Designing a Minibinder for a DnaB-like N-Terminal Domain

A tyrosine, with a phenylalanine nearby, marks a largely helical site on the target, a DnaB-like helicase N-terminal domain-containing protein from Liberibacter. Every structure and binding effect described here comes from computation, not measurement.

Target sequence: MKKIEKDFFIEFEQEILGYMLFGGDLKQISIFLKEKHFIDPIHQEMFKAILLAHDRFGKINPLIVKRIMSSDVVDSFESKTNISLSTYLANLLANTSSISTHGVNSARRVIN

Starting binder, 76 residues: DEAAVDRILGRLSPERLVAIYRALGLEPPSPEALRPRNRLRNPAIRAVMGEVVAAQRQFDRVTFPRVARARYGPNA

Computed backbone of the complex, before any changes:
């Protein structure tokens, strides 16, 4: 995917991750959405961590997700952006739609 | 941005606001403080939401300049 098209999908990636962090329907999303569909490395790592948190602990919360995420990827993100992962997770939660159908529709747009 | 904070505090459930606080590693406000009318006027809650909103702009500017330009304009 070219850099210009990548920028257009970032909003959908953010919406999907916020939906998942708040406890969206992961089974419905995981049918068609995979780590490789996310362009940003921090989003790829976050998606993996959310699925693992759910699979391993039966729940998704920011503290568990933060513990799972690779420190190398997180350190690179924090150095590059000067934003803590905690603040970024909070931002994702604040900006996502509360409606489950919107989150699924955003996931379908990332694939297409 | 005060308008973005107003929008978030006017739209989000108390449960969502609690999740935001916990993501930050902060003790969530009382259920009473999180009632819609109370949270819109609470300086501490507004300050926290202001920092959360600011992170979006900072991320967009650094990582995805075209997204930042679309969201905040060419001089933002």
């Amino acid at each position: 995917m070219k850099k210009i098209e990548k920028d257009f999908f970032i909003e959908f990636e953010q919406e999907i991750l916020g939906y998942m962090l708040f406890g969206g329907d992961l089974k419905q999303i995981s049918i068609f959405l995979k780590e490789k569909h996310f362009i940003d490395p921090i989003h790829q790592e976050m998606f993996k961590a959310i699925l693992l948190a759910h699979d391993r602990f039966g729940k998704i919360n920011p503290l568990i997700v933060k513990r799972i995420m690779s420190s190398d990827v997180v350190d690179s993100f924090e150095s590059k952006t000067n934003i803590s992962l905690s603040t970024y997770l909070a931002n994702l939660l604040a900006n996502t739609s509360s409606i489950s159908t919107h989150g699924v529709n955003s996931a379908r747009r990332v694939i297409n | 941005d005060e308008a973005a904070v107003d929008r978030i505090l006017g739209r989000l459930s108390p449960e969502r606001l609690v999740a935001i606080y916990r993501a930050l590693g902060l003790e969530p406000p009382s259920p009473e403080a999180l009632r819609p009318r109370n949270r819109l006027r609470n300086p501490a809650i507004r300050a926290v939401m202001g920092e959360v909103v600011a992170a979006q702009r900072q991320f967009d500017r650094v990582t995805f300049p075209r997204v930042a330009r679309a969201r905040y304009g060419p001089n933002a």

The binder's helix 2 lies against the target's Phe22, Ala90, Leu93 and Ala94. Helix 4 runs from target Asn91 past Tyr88 and Phe77 to Thr81, and the following loop and helix 5 meet target Asp7, Ile10 and Glu11. Each design is compared with the template, the best binder so far. Substituted residues always belong to the binder, and their contact partners to the target.

Design 1. L24N, V53D and Q58N alter Leu24, which packs against target Thr87 and Ala90; Val53, which grazes Asn91; and Gln58, which hydrogen-bonds to the Thr81 backbone. The design ranks far worse, with no reliable binding mode. Lost hydrophobic packing or the shorter reach of Asn58 could be responsible.

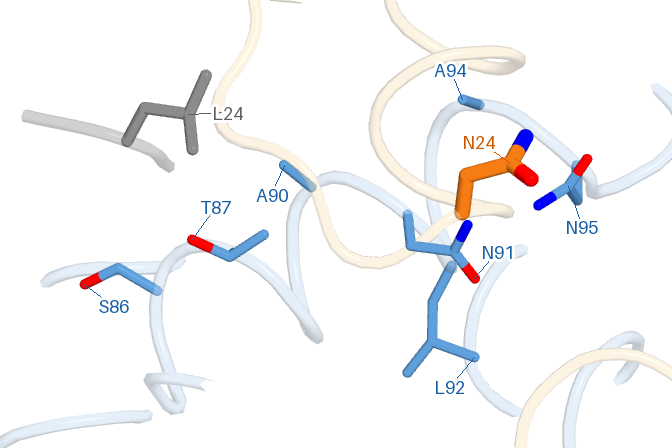
L24N overlaid on the template's pose near Thr87 and Ala90, with the old side chain gray, the new one orange and target residues blue. These views use one predicted model apiece and draw its polar contacts as dashes; a bond that most other predictions lack is treated as absent in the text.

Design 2. L12M and I20M replace side chains resting on target Ala94 and, for Ile20, Leu93; R66E replaces an arginine that brushes Ile4 and Asp7. The combination is predicted to be neutral and is not kept. Met12 retains Ala94, Met20 shifts to Ala90, and Glu66 pairs with Lys3. This patch seems to accept other hydrophobic side chains of similar size.

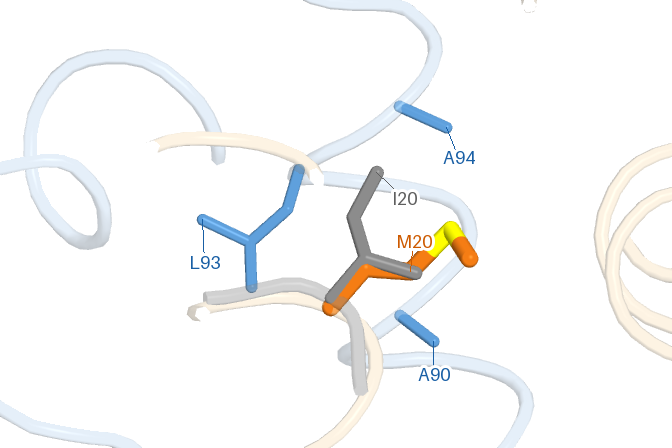
I20M beside target Ala90, Leu93 and Ala94.

Design 3. R16A removes an arginine that packs on target Phe22 and Leu93 and hydrogen-bonds to the backbone of Leu93 and Thr96. T63Q lengthens a residue that hardly reaches Asp40 and Lys80. The pair is predicted to boost binding and becomes the template. Ala16 keeps only Phe22, while Gln63 hydrogen-bonds to Asp40 and Lys80 and packs on Thr81. The longer amide plausibly outweighs the lost arginine contacts.

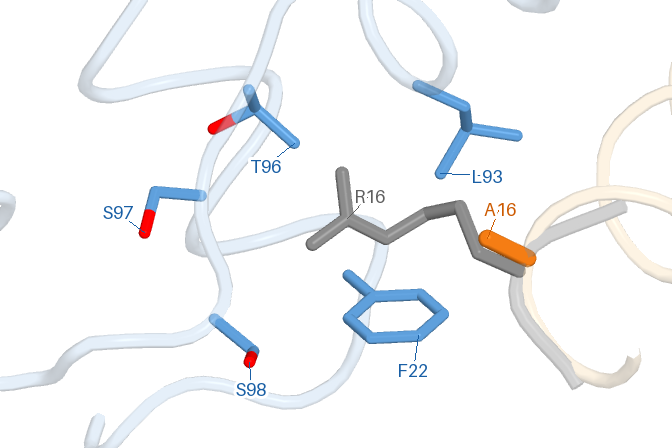
R16A beside target Phe22, Leu93 and Thr96.

Design 4. E15Q, V52Y and R66Y change Glu15, at the edge of target Phe22; Val52, seated on Ala90 and Asn91; and Arg66, now against Ile4. This design badly underperforms in silico, and its placement is uncertain. A tyrosine at 52 may be too large to fit against the target helix.

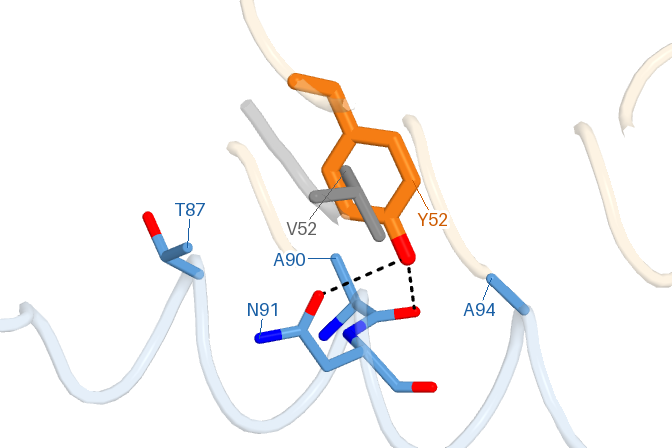
V52Y near target Ala90 and Asn91.

Design 5. R11L replaces an arginine hydrogen-bonded to the target's Ala94 backbone. F59W enlarges the ring lying among Ile10, Asp40, His43, Phe77 and Tyr88. A much weaker binder is expected. Leu11 makes no lasting contact, and although Trp59 stays in the pocket, binder Gln56 and Gln63 lose hydrogen bonds to Gln14, Asp40 and Lys80. The larger ring may displace its neighbors.

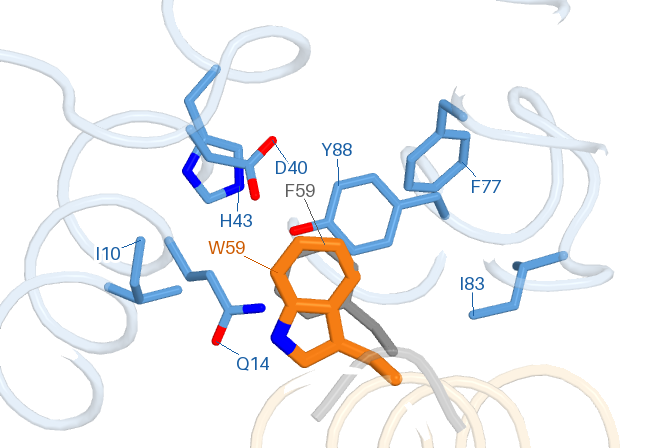
F59W among target Ile10, His43, Phe77 and Tyr88.

Design 6. V52I, F59A and R71E alter the valine on target Ala90 and Asn91, the pocket phenylalanine, and an arginine salt-bridged to Glu11. The set is predicted to be strongly deleterious, and no dependable complex emerges. Alanine would leave the pocket empty, and Glu71 would face a like charge; either could explain the result.

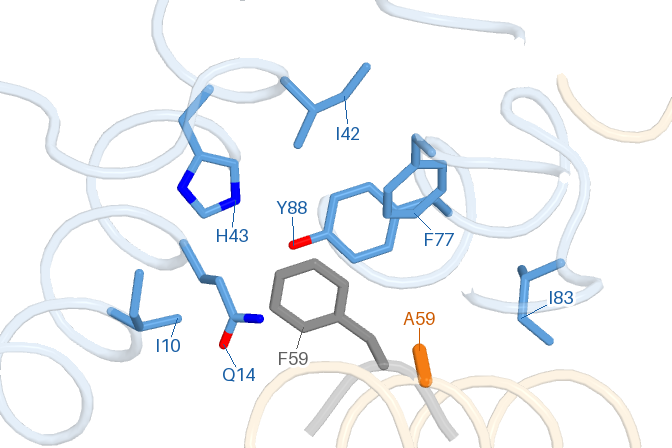
F59A near target Phe77 and Tyr88.

Design 7. A19F, E51N and V62Y change Ala19, just touching target Pro62 and Leu93; Glu51, just touching Thr87; and Val62, packed on Lys80 and Thr81. The design ranks far below the template and has no well-defined pose. Aromatic rings in place of small side chains may crowd the interface.

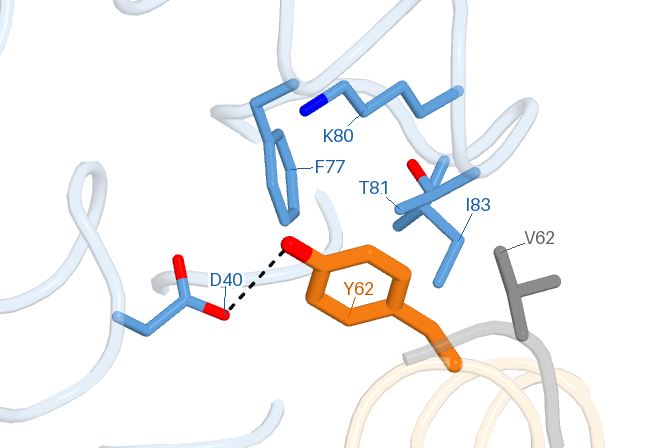
V62Y near target Lys80 and Thr81.

Design 8. Q56H and D60S replace residues that hydrogen-bond to target Gln14 and, for Gln56, Asn95, while F59L changes the pocket ring. Together they are predicted to diminish binding sharply. His56 merely packs on Asn91, and Ser60 makes no steady contact. Leu59 keeps Phe77 and Tyr88 but loses Ile10, Asp40 and His43, suggesting that it cannot span the pocket.

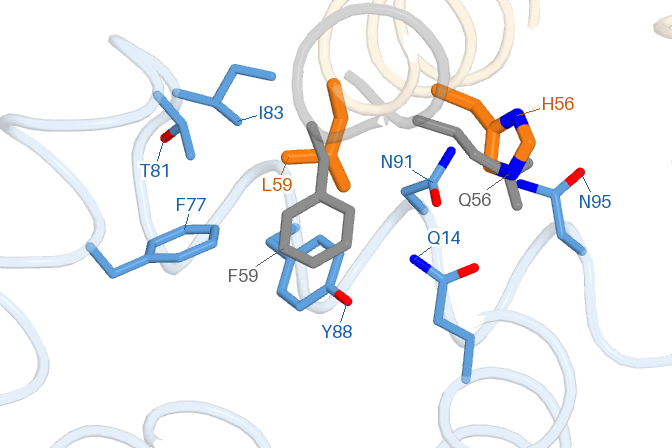
F59L and Q56H near target Gln14, Phe77, Tyr88 and Asn91.

Design 9. L12Y, E15F and A55R enlarge Leu12, on target Ala94; Glu15, near Phe22; and Ala55, on Asn91. The result ranks far worse, with no trustworthy binding mode. Arginine may not fit where alanine sits close to the target, though the added rings could also interfere.

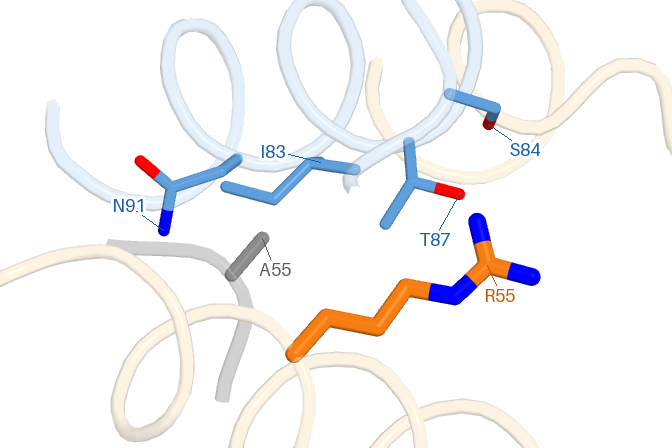
A55R overlaid on the template's pose near target Ile83, Thr87 and Asn91.

Design 10. A55Q lengthens the same alanine on target Asn91, and Q63I replaces the glutamine bonded to Asp40 and Lys80. The pair underperforms severely in silico and cannot be placed reliably. Isoleucine cannot make those side-chain hydrogen bonds, and position 55 may again be short of room.

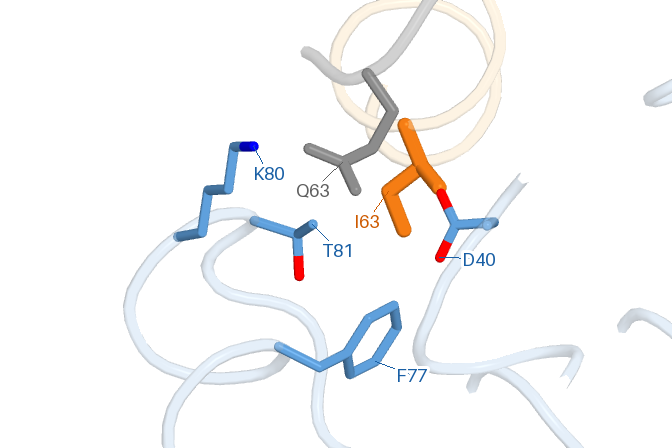
Q63I overlaid on the template's pose near target Asp40, Lys80 and Thr81.

Design 11. R11W and Q58I replace residues that hydrogen-bond to the target backbone, at Ala94 and Thr81 respectively. The design is expected to be a far weaker binder, and its pose is unresolved. Exposed backbone groups probably suit flexible polar partners better than bulky hydrophobic ones.

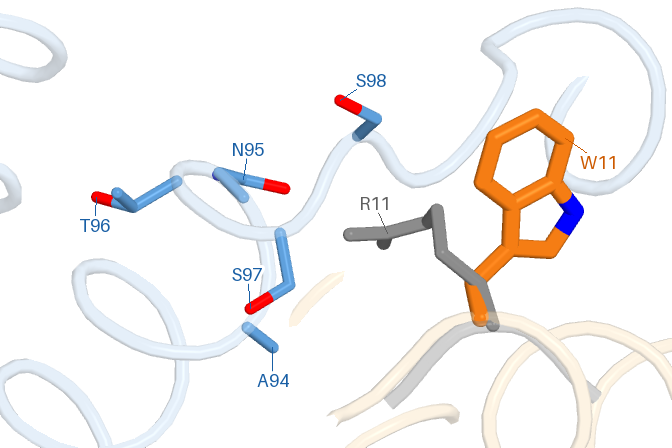
R11W near target Ala94, Asn95 and Thr96.

Design 12. F59L and Q63M revisit the pocket ring and the glutamine bonded to target Asp40 and Lys80. F64Y adds a hydroxyl to a ring on Asp7, Ile10, Ile39 and Asp40. The design ranks far worse. Tyr64 gains a hydrogen bond to Asp40, but Met63 only packs, and Leu59 again loses Ile10 and His43. These losses likely dominate.

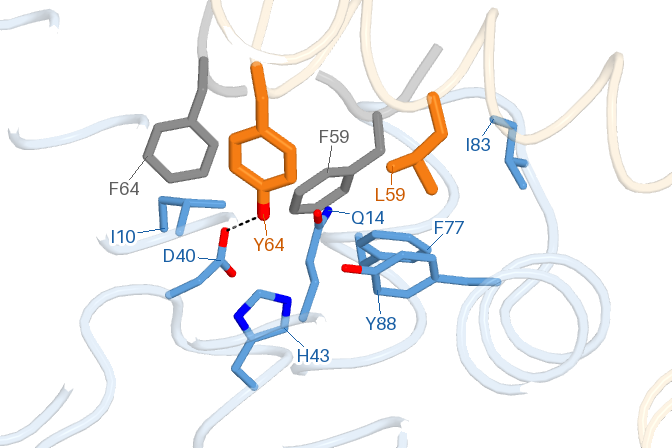
F59L and F64Y near target Ile10, Asp40, Phe77 and Tyr88.

Design 13. A16R restores arginine where alanine touches only target Phe22, and F64Y again modifies the ring by Ile10 and Asp40. This design outperforms the template in silico and replaces it. Arg16 regains its backbone bonds to Leu93 and Thr96, and Tyr64 hydrogen-bonds to Asp40, which binder Gln63 releases. Either substitution may supply the gain.

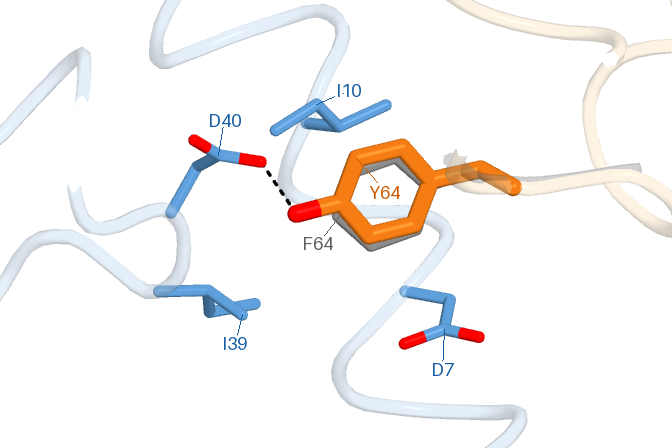
F64Y among target Asp7, Ile10, Ile39 and Asp40.

Design 14. Q56M replaces the glutamine bonded to target Gln14 and Asn95, and F59H changes the ring amid Ile10, His43, Phe77 and Tyr88. The predicted effect is strongly deleterious. Met56 packs without hydrogen bonding, and His59 bonds to Asp40 but loses Ile10 and His43. A smaller, polar ring seems a poor match for this largely hydrophobic pocket.

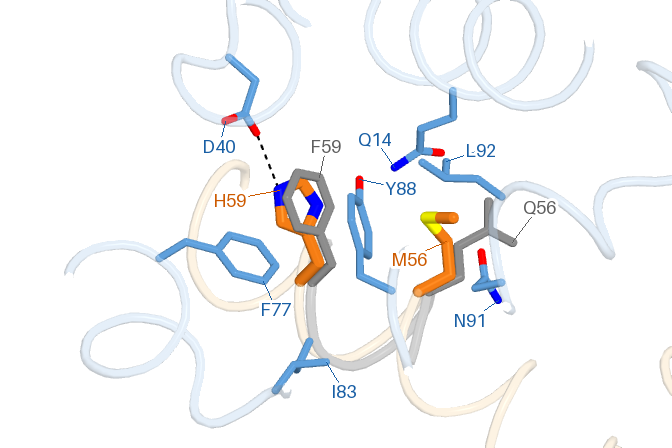
F59H and Q56M near target Gln14, Asp40, Phe77 and Tyr88.

Design 15. I45V, V52L and D60L change Ile45, which has no steady target contact; Val52, on Ala90 and Asn91; and Asp60, now only skimming Gln14. The design is expected to be a stronger binder and becomes the template. Val45 stays clear, Leu52 packs on the same partners, and Leu60 grazes Ile10 and Glu11. Removing a negative charge near Glu11 may help, but the contacts offer no clear explanation.

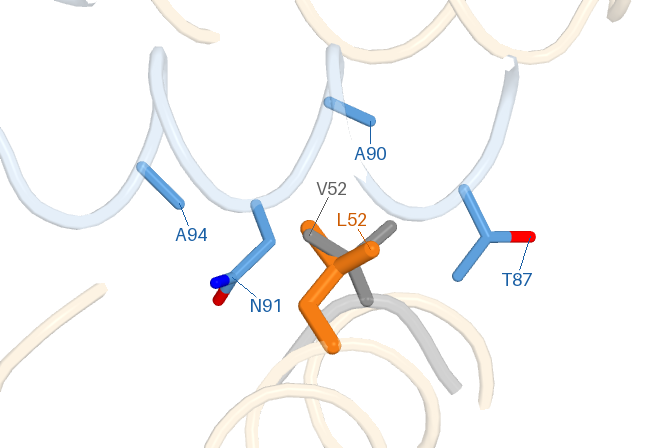
V52L beside target Ala90 and Asn91.

Design 16. A23V enlarges an alanine on target Pro62 and Ala90, and Y64R replaces the tyrosine on Asp7, Ile10, Ile39 and Asp40. The design ranks worse. Val23 adds contacts with Leu89 and Ser86, while Arg64 salt-bridges to Asp7 but abandons the other partners. The ion pair apparently does not make up for the ring's packing.

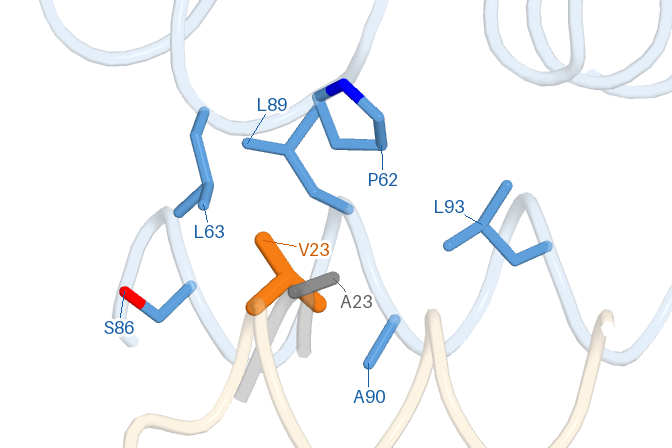
A23V near target Pro62, Ser86, Leu89 and Ala90.

Design 17. R11N, Y64T and R66H replace the arginine bonded to target Ala94, the same tyrosine, and an arginine now paired with Glu5. Binding is predicted to diminish greatly. Asn11 has no stable partner, Thr64 touches only Ile10, and His66 hydrogen-bonds to Asp7. The side chains at 11 and 64 are probably too short.

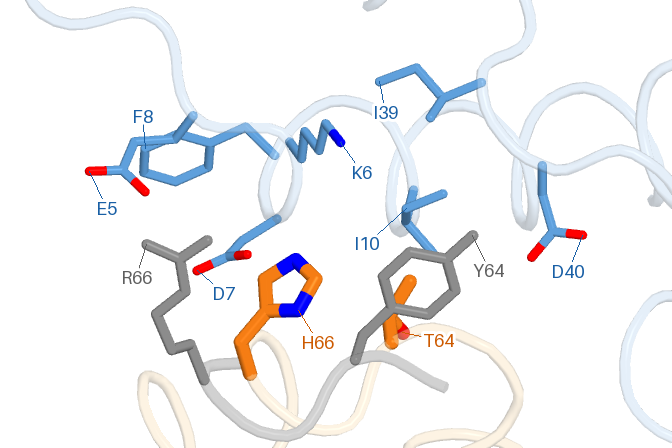
Y64T and R66H near target Glu5, Asp7, Ile10 and Asp40.

Design 18. L52V and Y64F revert the leucine on target Ala90 and Asn91 and the tyrosine bonded to Asp40. The design ranks about level with the template, which is retained. Both residues keep their packing partners, though Phe64 lacks the hydrogen bond. The ring thus seems to matter more than its hydroxyl, and the gain in design 15 may owe little to Leu52.

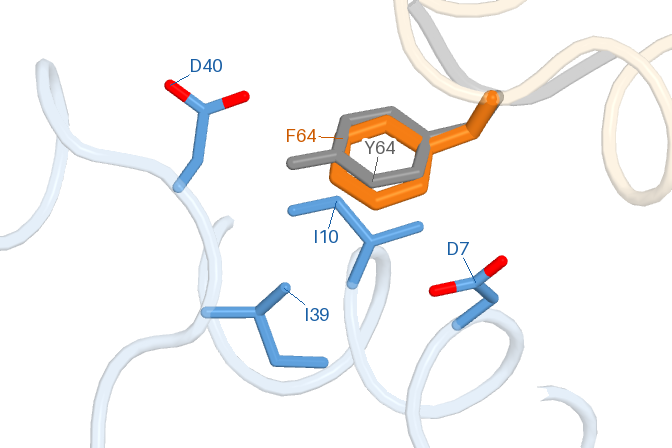
Y64F among target Asp7, Ile10, Ile39 and Asp40.

Design 19. A19V enlarges an alanine on target Phe22, and R66G removes the arginine paired with Glu5. The pair is predicted to be neutral and is not adopted. Val19 adds contacts with Pro62 and Leu93, while Gly66 scarcely reaches Phe8. The effects may cancel, or both may be small.

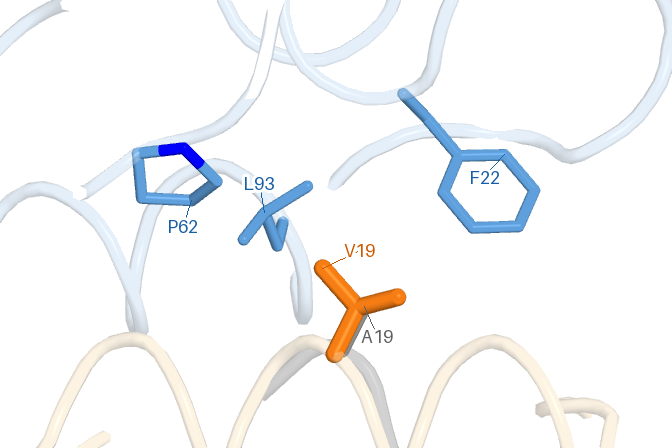
A19V beside target Phe22, Pro62 and Leu93.

Design 15 is the best overall. It carries I45V, V52L, D60L, T63Q and F64Y, ranks far better than the starting binder, and has a confidently predicted interface.

Final sequence: DEAAVDRILGRLSPERLVAIYRALGLEPPSPEALRPRNRLRNPAVRAVMGELVAAQRQFLRVQYPRVARARYGPNA

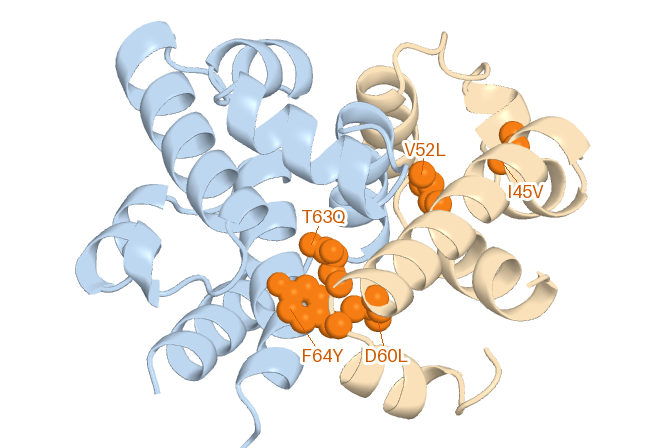
The final complex, with the target pale blue, the binder pale orange and side chains that differ from the start as orange spheres.

The predictions favor a binder built around aromatic anchors: phenylalanine at 59 against target Ile10, Phe77 and Tyr88, and tyrosine or phenylalanine at 64 against Ile10, Ile39 and Asp40. The target helix bearing Ala90 and Ala94 suits medium hydrophobic side chains at binder positions 12, 20, 24 and 52, with small ones at 19, 23 and 55. Around these, the preferred designs have glutamines at 56, 58 and 63, arginines at 11 and 16 reaching the target backbone, and Arg71 opposite Glu11. Position 66 appears tolerant.

The predictions disfavor replacing Phe59, giving up the ring at 64, crowding 19, 52, 55 or 62 with large side chains, and stripping the polar contacts at 11, 56, 58 or 63. Because every design combines substitutions, each single-position preference remains an inference.